# Reshaping a nanobody against a phage tail-collar fibre protein

The target is a phage tail-collar fibre protein from Salibacterium, shown here as a sequence that may be just one domain. Its binding site consists mostly of strands, bordered by loops and a little helix. The binder is a 117-residue nanobody.

Target sequence: MAVKKAVTITRRTKSAEASAGVDTLTAIAQVGWGDGGHDSSTGDVNDPDPDGTQAAGEFLVKDIENVTVNGTNAVIEVVLSADEGNGRNISSVALYDEDADPVVFVNFSPKGKDSDTIIEIDLTEEH

Starting nanobody: QVQLQESGGGLVQAGGSLRLSCKASGITSGILEMTWYRQAPGKERELVALIILSFLTETVDSVKGRFTISRDNVQNTVYLEMNNLKPEDTAVYYCNAWNLLTLEEYWGQGTQVTVSS

The predicted pose of the binder on its target:
């Protein structure tokens, strides 16, 4: 498969606590970008580690930003900008909550990054 | 509570095209994985295509090159563009979504696609 994901053990534990009324789950606050989600010799996508603490080969963590509001929806975006990650083959992403706990790891087939490209993750919230 | 509404199904001749839509509404923060499944009569439901984090897509081999999944983040809608349709593509197509933040799964009601020879 060209994309593999794992919801972290930490997130599953926090979700169970929220279901039991102990606490509430917090929103996604940061995105980690990495280049270790693939085998560099074969190009194969590695299995994410649900016990991990960061994206495989994580080199950058960025805060989530609001970009646009359209009607009752907000589009929230995180961008690996033209100046970031150049020369790397991007193959991993982590999402972190407001407590800086990992939520999900996603590994994928490597995407070459240079100054002519950006990579964007968009999240839509309906309000 | 999230609701998924499929549309765009119908009857089409072999070689034709259709675009399916799946609109997600309600509290959709954390809906980070959306998947199209299909189920033909007498068969098990099978994955067709998925999209994760708005940009990471995969399609199964049997439809690769013919079907494309995409997402309109403004409309919070996922599309399945189906080209060069074959009678074997006849099925009810279901939209599926995961809220990866709350670990909740949602299903649409399905839309019928019928490809005649």
């Amino acid at each position: 498969m060209a994309v593999k994901k794992a919801v972290t053990i930490t997130r599953r534990t926090k979700s169970a606590e929220a279901s039991a009324g102990v606490d509430t789950l917090t929103a996604i606050a940061q995105v980690g970008w990495g280049d270790g989600g693939h085998d560099s010799s074969t190009g194969d996508v590695n299995d994410p580690d649900p016990d991990g603490t960061q994206a495989a080969g994580e080199f950058l963590v960025k805060d989530i930003e609001n970009v646009t509001v359209n009607g009752t929806n907000a589009v929230i975006e995180v961008v690996l900008s033209a100046d970031e990650g150049n020369g790397r083959n991007i193959s991993s992403v982590a999402l972190y909550d407001e407590d800086a706990d990992p939520v999900v790891f996603v590994n994928f087939s490597p995407k070459g990054k240079d100054s002519d490209t950006i990579i964007e993750i968009d999240l839509t919230e309906e309000h | 509570q999230v609701q998924l509404q499929e549309s765009g199904g119908g009857l089409v001749q072999a070689g034709g095209s259709l675009r399916l839509s799946c609109k997600a509404s309600g509290i959709t923060s954390g809906i980070l994985e959306m998947t199209w499944y299909r189920q033909a009569p007498g068969k098990e439901r099978e994955l067709v295509a998925l999209i994760i984090l708005s940009f990471l897509t995969e399609t199964v081999d049997s439809v690769k090159g013919r079907f494309t999944i995409s997402r309109d983040n403004v409309q919070n809608t996922v599309y399945l563009e189906m080209n060069n349709l074959k009678p074997e593509d006849t099925a009810v197509y279901y939209c599926n979504a995961w809220n990866l933040l709350t670990l909740e799964e949602y299903w649409g009601q399905g839309t019928q696609v019928t490809v005649s020879s």

All structures and binding effects described here are inferred by computation, not observed in experiments. Numbering runs sequentially along each chain, without an antibody numbering scheme.

Of the nanobody's three binding loops, CDR1 starts near the target's C-terminal end, CDR2 lies against a largely hydrophobic strand surface, and CDR3 reaches toward the helix. Each step makes replacements in the best design so far and is compared with it.

## Step 1: Glu58 to Leu, Leu103 to Ile

With leucine in place of Glu58 and isoleucine in place of Leu103, predicted binding is far weaker, and both are dropped. In CDR2, Glu58 hydrogen-bonds to the backbone of target Ala2 and Val3, which a leucine side chain cannot do. In CDR3, Leu103 rests against target Val7 and Arg12. The variant has no reliable bound structure, and either replacement could be responsible.

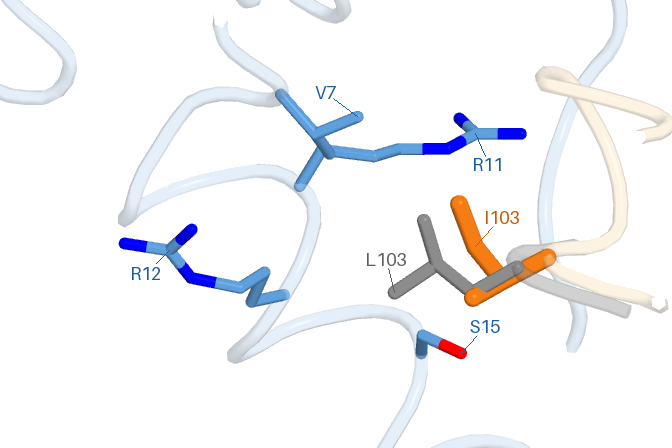
Isoleucine in place of Leu103, overlaid on the earlier pose near Val7, Arg11 and Arg12, with the old side chain gray, the new one orange and target residues blue. Each close-up shows one of several predicted models, with close polar atoms joined by dashes; the text follows the consensus of the predictions, so the two can differ.

## Step 2: Thr28 to Pro, Ser29 to Phe, Leu53 to Thr

Proline in place of Thr28, phenylalanine in place of Ser29 and threonine in place of Leu53 make predicted binding much weaker, leaving the placement uncertain. In CDR1, Thr28 hydrogen-bonds to target Glu126's backbone and Ser29 touches Glu125. CDR2's Leu53 sits against target Val93, Val106 and Ile121. A lost hydrogen bond, added bulk or poorer hydrophobic filling might each contribute. None is kept.

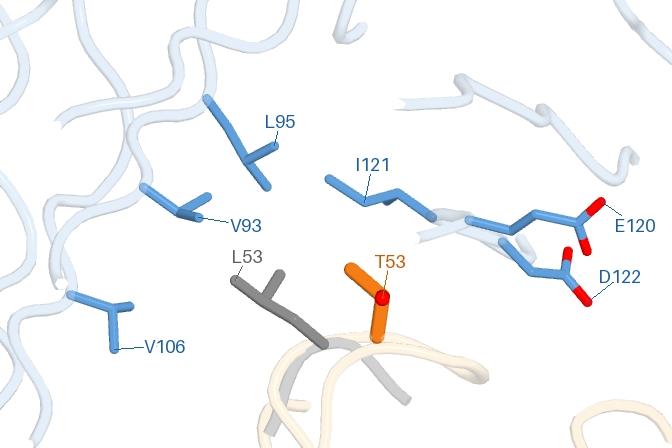
Threonine in place of Leu53, beside target Val93, Val106 and Ile121.

## Step 3: Ser29 to Asp, Ile52 to Leu

Aspartate in place of Ser29 and leucine in place of Ile52 give stronger predicted binding, and both are carried forward. Leu52 keeps isoleucine's contact with target Val106 and also reaches Lys5, perhaps because it branches farther from the backbone. Asp29 brings a negative charge near target Glu125, normally an unfavorable arrangement. Better packing is a plausible explanation, but neither replacement is tested alone.

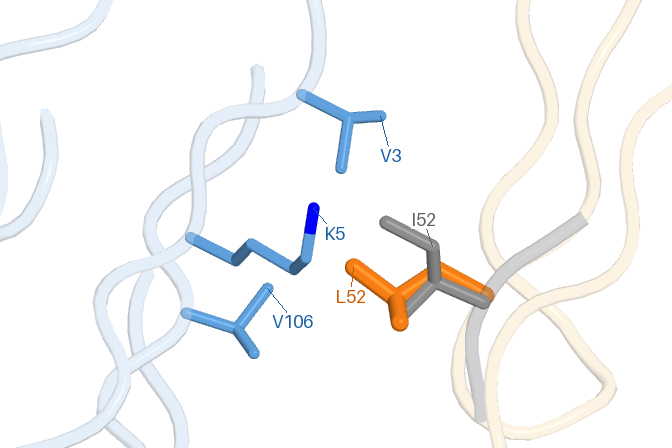
Leucine in place of Ile52, with target Val3, Lys5 and Val106.

## Step 4: Gly26 to Lys, Glu58 to Leu, Leu100 to Lys

Lysine in place of Gly26, leucine in place of Glu58 and lysine in place of Leu100 weaken predicted binding sharply and are discarded. No dependable complex emerges. Gly26 only grazes target Glu126, but Leu100 lies against target Lys5, where another positive charge could be repelled. Glu58's hydrogen-bonding side chain is removed again, though still not in isolation.

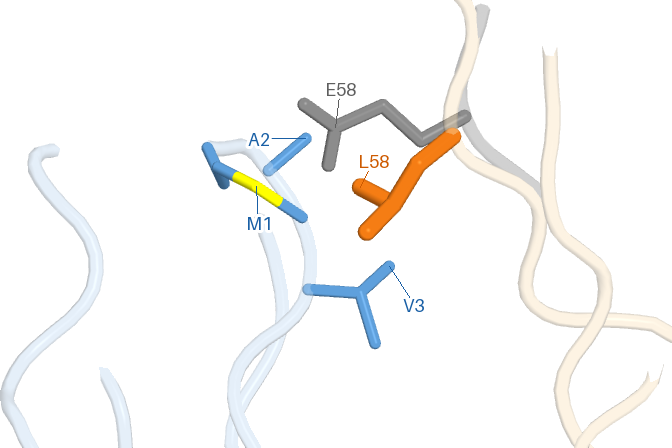
Leucine in place of Glu58, overlaid on the earlier pose near target Met1, Ala2 and Val3.

## Step 5: Leu53 to Val, Ser54 to Arg, Leu103 to Glu

With valine in place of Leu53, arginine in place of Ser54 and glutamate in place of Leu103, predicted binding is far weaker. The binder cannot be placed reliably, and the set is dropped. Valine may underfill Leu53's hydrophobic site, arginine may disrupt Ser54's hydrogen bond to target Asp122's backbone, and glutamate may suit target Val7 poorly despite the nearby Arg12.

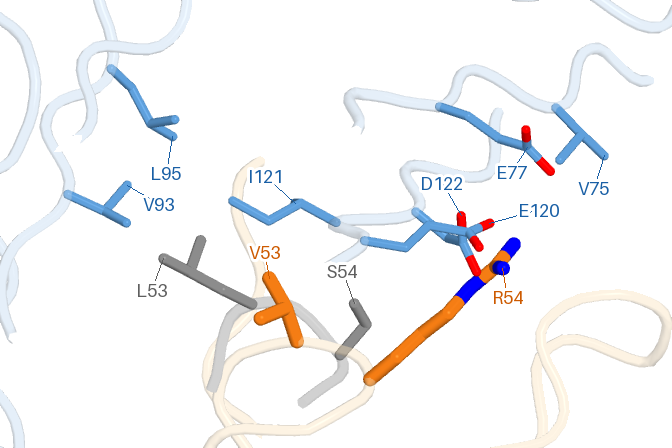
Valine in place of Leu53 and arginine in place of Ser54, overlaid on the earlier pose near target Val93, Ile121 and Asp122.

## Step 6: Leu101 to Lys

Lysine in place of Leu101 yields much weaker predicted binding and is not retained. This CDR3 leucine touches target Ile28, while its backbone hydrogen-bonds to Arg11. With the loop as it stands, lysine might bring its charge too near that arginine, but there is no trustworthy complex to check.

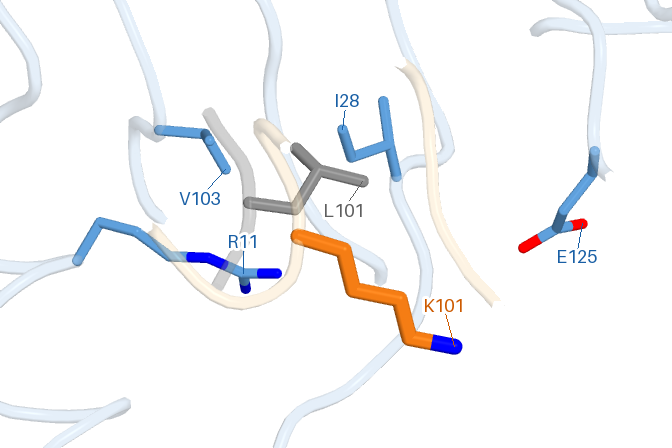
Lysine in place of Leu101, with target Arg11, Ile28 and Glu125.

## Step 7: Leu52 to Arg, Leu53 to Ile, Phe55 to Trp

Arginine in place of Leu52, isoleucine in place of Leu53 and tryptophan in place of Phe55 leave predicted binding far weaker and the fit unresolved. CDR2 stays as it was. Arginine adds charge beside target Lys5 and Val106, and isoleucine changes the branching against Val93. Tryptophan may be too large where Phe55 meets target Phe108, Lys111, Ile119 and Ile121. These possibilities cannot be separated.

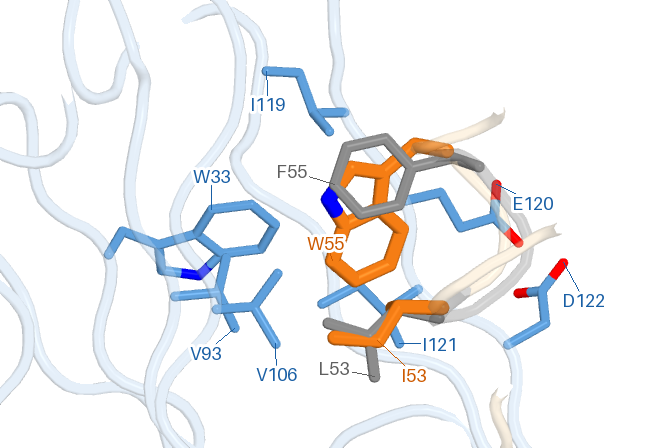
Tryptophan in place of Phe55 and isoleucine in place of Leu53, overlaid on the earlier pose near target Val93, Val106, Ile119 and Ile121.

## Step 8: Leu50 to Phe, Ser54 to Gln

With phenylalanine in place of Leu50 and glutamine in place of Ser54, predicted binding is again much weaker, and neither stays. Leu50, in CDR2, only brushes target Met1. Glutamine can form hydrogen bonds, but may be too long to reproduce serine's bond to target Asp122's backbone. Without a reliable bound structure, crowding by phenylalanine is also possible.

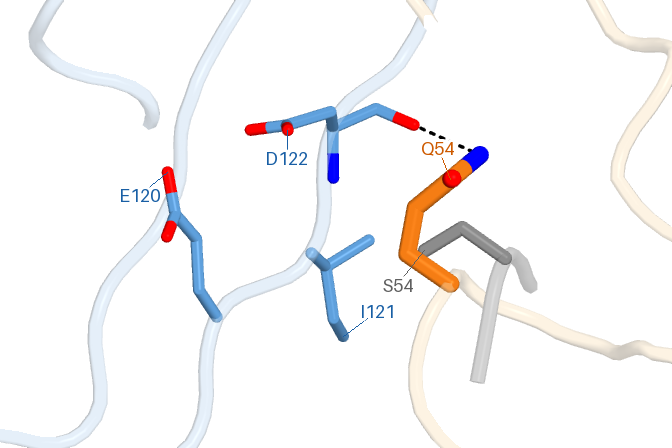
Glutamine in place of Ser54, beside target Glu120, Ile121 and Asp122.

## Step 9: Glu33 to Trp, Leu100 to Glu

Tryptophan in place of Glu33 and glutamate in place of Leu100 greatly weaken predicted binding, so both are set aside. The original residues both touch target Lys5, and CDR1's Glu33 forms a salt bridge with it. Tryptophan cannot make that bridge. Glu100 could in principle supply another, but no convincing complex forms.

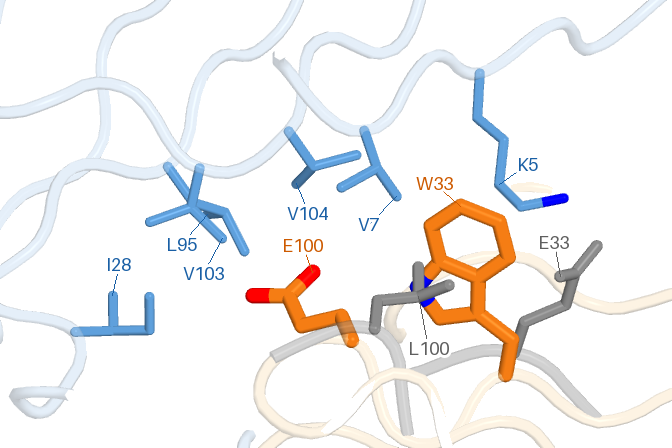
Glutamate in place of Leu100 and tryptophan in place of Glu33, overlaid on the earlier pose near target Lys5, Ile28 and Val103.

## Step 10: Leu101 to Arg

Arginine in place of Leu101 makes predicted binding far weaker and is dropped. The binder shifts, and Arg101 finds no lasting partner to replace leucine's contacts with target Arg11 and Ile28. Elsewhere, Glu58 loses its bond to target Ala2, and the binder's framework Asn73 no longer rests on Asp122. Asp29 escapes its like-charge neighbor, evidently without making up the loss.

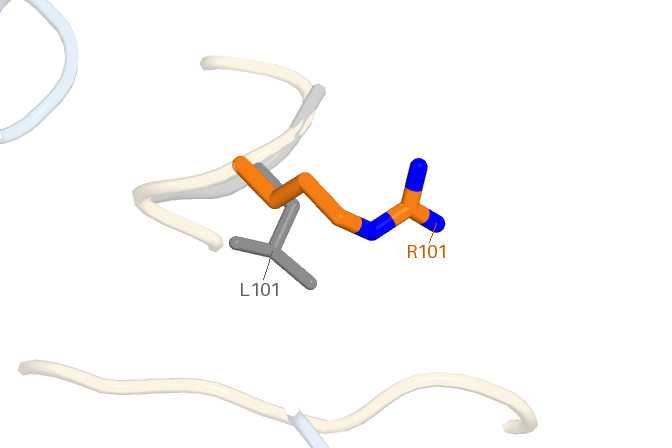
Arginine in place of Leu101, with the old binder overlaid on the new pose and no target residue near enough to draw.

## Step 11: Ile27 to Lys, Asn99 to Gly, Leu101 to Lys

Lysine in place of Ile27, glycine in place of Asn99 and lysine in place of Leu101 strengthen predicted binding, giving a new best design so far. Lys101 trades leucine's contacts with target Arg11 and Ile28 for one with Leu25. Positions 27 and 99 had no steady partners, and now only Lys27 grazes target Glu126. Elsewhere, binder Leu32 gains contact with Lys5 and Val104, Leu53 reaches Leu95, and Leu100 leaves Lys5.

The same lysine at 101 weakened predicted binding alone, so its companions matter. Glycine's flexibility may let CDR3 settle differently, although Lys27 could also contribute.

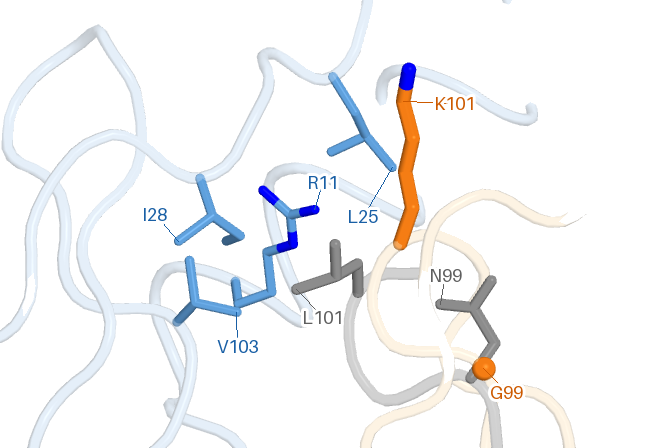
Lysine in place of Leu101 and glycine in place of Asn99, near target Arg11, Leu25 and Ile28.

## Step 12: Gly30 to Leu

Leucine in place of Gly30 brings stronger predicted binding and is kept. Glycine scarcely reaches target Thr124 and Glu125, whereas leucine lies against Leu123 and Glu125, apparently filling unused space beside CDR1. Binder Leu32 moves from target Lys5 and Val104 to Leu95 and Leu123, while Leu53 loses Leu95. Lys101 also gains a salt bridge with target Glu125, so the benefit may be partly indirect.

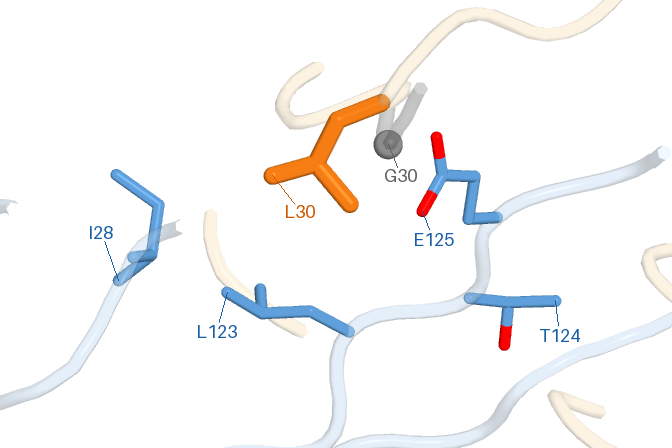
Leucine in place of Gly30, near target Ile28, Leu123, Thr124 and Glu125.

## Step 13: Asp29 to Gly, Glu58 to Asp, Lys101 to Leu

With glycine in place of Asp29, aspartate in place of Glu58 and leucine in place of Lys101, predicted binding is weaker, and the set is dropped. Position 29 remains marginal, and Asp58 preserves glutamate's contacts with target Met1 and Ala2. Leu101 only skims target Arg11 and Leu25. The lost salt bridge to Glu125 is the most visible suspect, and new hydrogen bonds, including Thr28's to target Glu126, do not offset the decline.

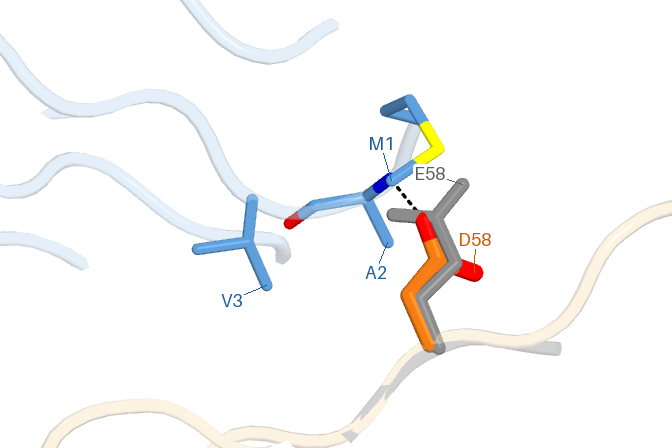
Aspartate in place of Glu58, beside target Met1, Ala2 and Val3.

## Step 14: Leu53 to Tyr

Tyrosine in place of Leu53 makes predicted binding much weaker, so leucine stays. The ring keeps target Val93 and Val106 and adds Leu95, Ile121 and Leu123. However, binder Leu32 loses Leu95 and Leu123, and Phe55 loses Phe108. Tyrosine seems to gain contact by displacing its neighbors, and its hydroxyl may suit this hydrophobic patch poorly.

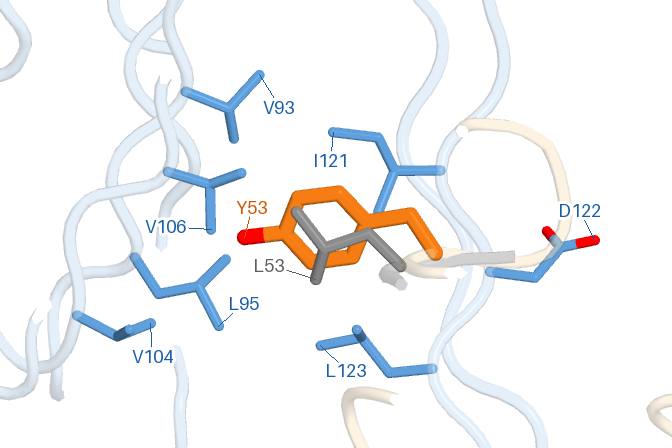
Tyrosine in place of Leu53, among target Val93, Leu95, Val106, Ile121 and Leu123.

## Step 15: Lys101 to Arg

With arginine in place of Lys101, predicted binding is essentially unchanged, and lysine remains. Arginine preserves the salt bridge with target Glu125, though it also approaches the positive Arg11. Compared with step 10, this suggests that the intervening replacements have made the position receptive to positive charge.

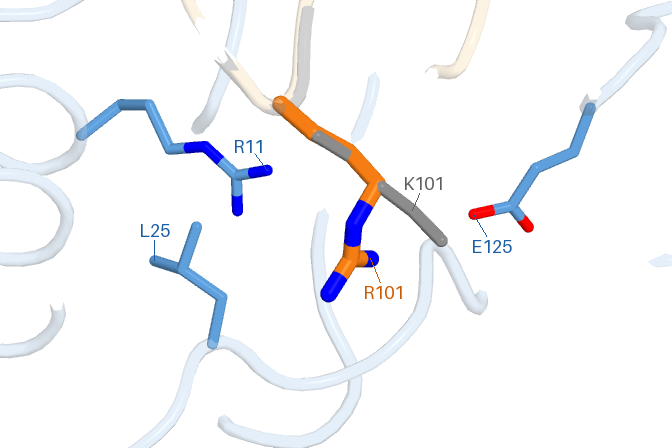
Arginine in place of Lys101, with target Arg11, Leu25 and Glu125.

## Step 16: Leu100 to Glu

Glutamate in place of Leu100 leads to far weaker predicted binding and is discarded. Leu100 now rests on target Ile28 and Val103, and the variant has no dependable placement. Putting a charge against these hydrophobic residues is probably costly, consistent with the earlier variants carrying lysine or glutamate here.

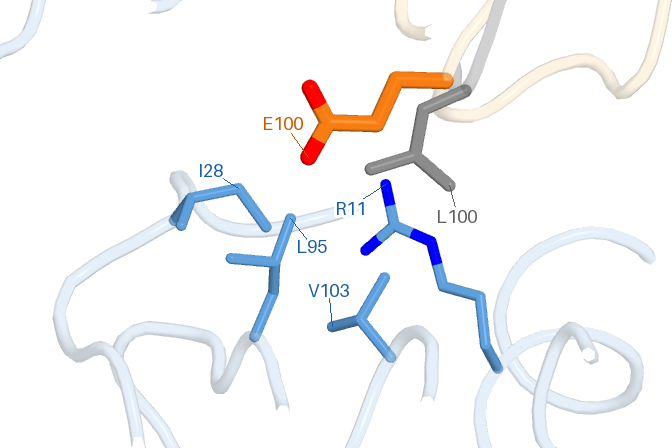
Glutamate in place of Leu100, overlaid on the earlier pose near target Ile28, Leu95 and Val103.

## Step 17: Leu52 to Lys

Lysine in place of Leu52 weakens predicted binding greatly, leaving no reliable complex, and is not kept. Leucine contacts target Val3, Lys5 and Val106. Like arginine earlier, lysine would bring positive charge to a mostly nonpolar spot beside another positive residue.

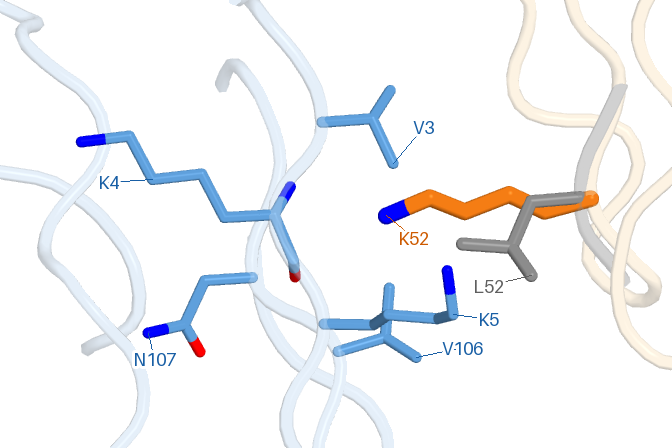
Lysine in place of Leu52, overlaid on the earlier pose near target Val3, Lys5 and Val106.

## Step 18: Leu52 to His

With histidine in place of Leu52, predicted binding is far weaker and the binder's position uncertain, so leucine stays. Histidine is often uncharged, so repulsion alone is an unlikely explanation. Its flat, polar ring probably fits against target Val3 and Val106 less well than an aliphatic side chain.

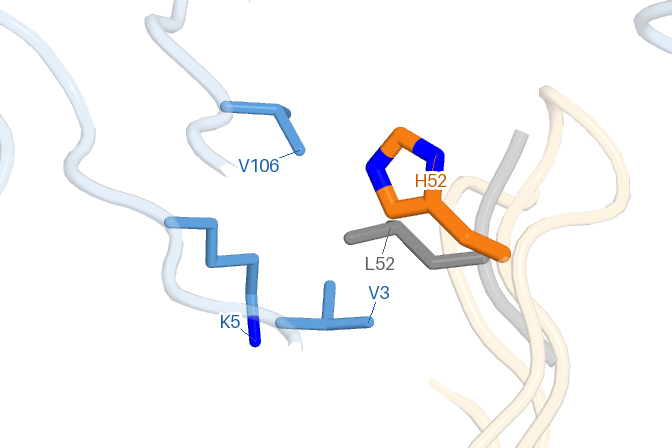
Histidine in place of Leu52, overlaid on the earlier pose near target Val3, Lys5 and Val106.

## The resulting design

The best design overall comes from step 12 and carries Lys27, Asp29, Leu30, Leu52, Gly99 and Lys101. Its predicted binding is far stronger than the starting nanobody's, and its interface is modelled with confidence.

Final nanobody: QVQLQESGGGLVQAGGSLRLSCKASGKTDLILEMTWYRQAPGKERELVALILLSFLTETVDSVKGRFTISRDNVQNTVYLEMNNLKPEDTAVYYCNAWGLKTLEEYWGQGTQVTVSS

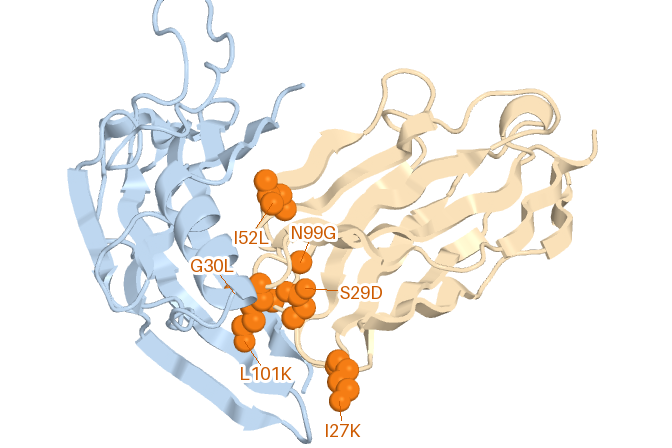
The final complex, with the target pale blue, the binder pale orange and side chains that differ from the start as orange spheres.

## What this target wants from a binder

The predictions favor well-fitted hydrophobic side chains on the target's strands. Binder Leu52 covers target Val3 and Val106, Leu53 meets Val93 and Val106, and Phe55 and Leu56 adjoin Phe108. Leu30 and Leu32 cover Leu123, Leu100 rests on Ile28 and Val103, and Trp98 and Leu103 meet Val7.

Polar contacts complete the modelled interface. Binder Glu33 pairs with target Lys5, and Ser54 and Glu58 bond to the backbone of Asp122 and Ala2, though none of these is tested alone. Lysine or arginine at 101 can pair with target Glu125, but is favored only in the design that also carries Lys27, Leu30 and Gly99, with lysine already accepted before Leu30 arrives.

The predictions argue against charged or polar residues at 52, glutamate at 100, tyrosine at 53, and positive charge at 101 without its supporting replacements. They favor filling unused space, as Leu30 does, while preserving the neighbors' hold on the target.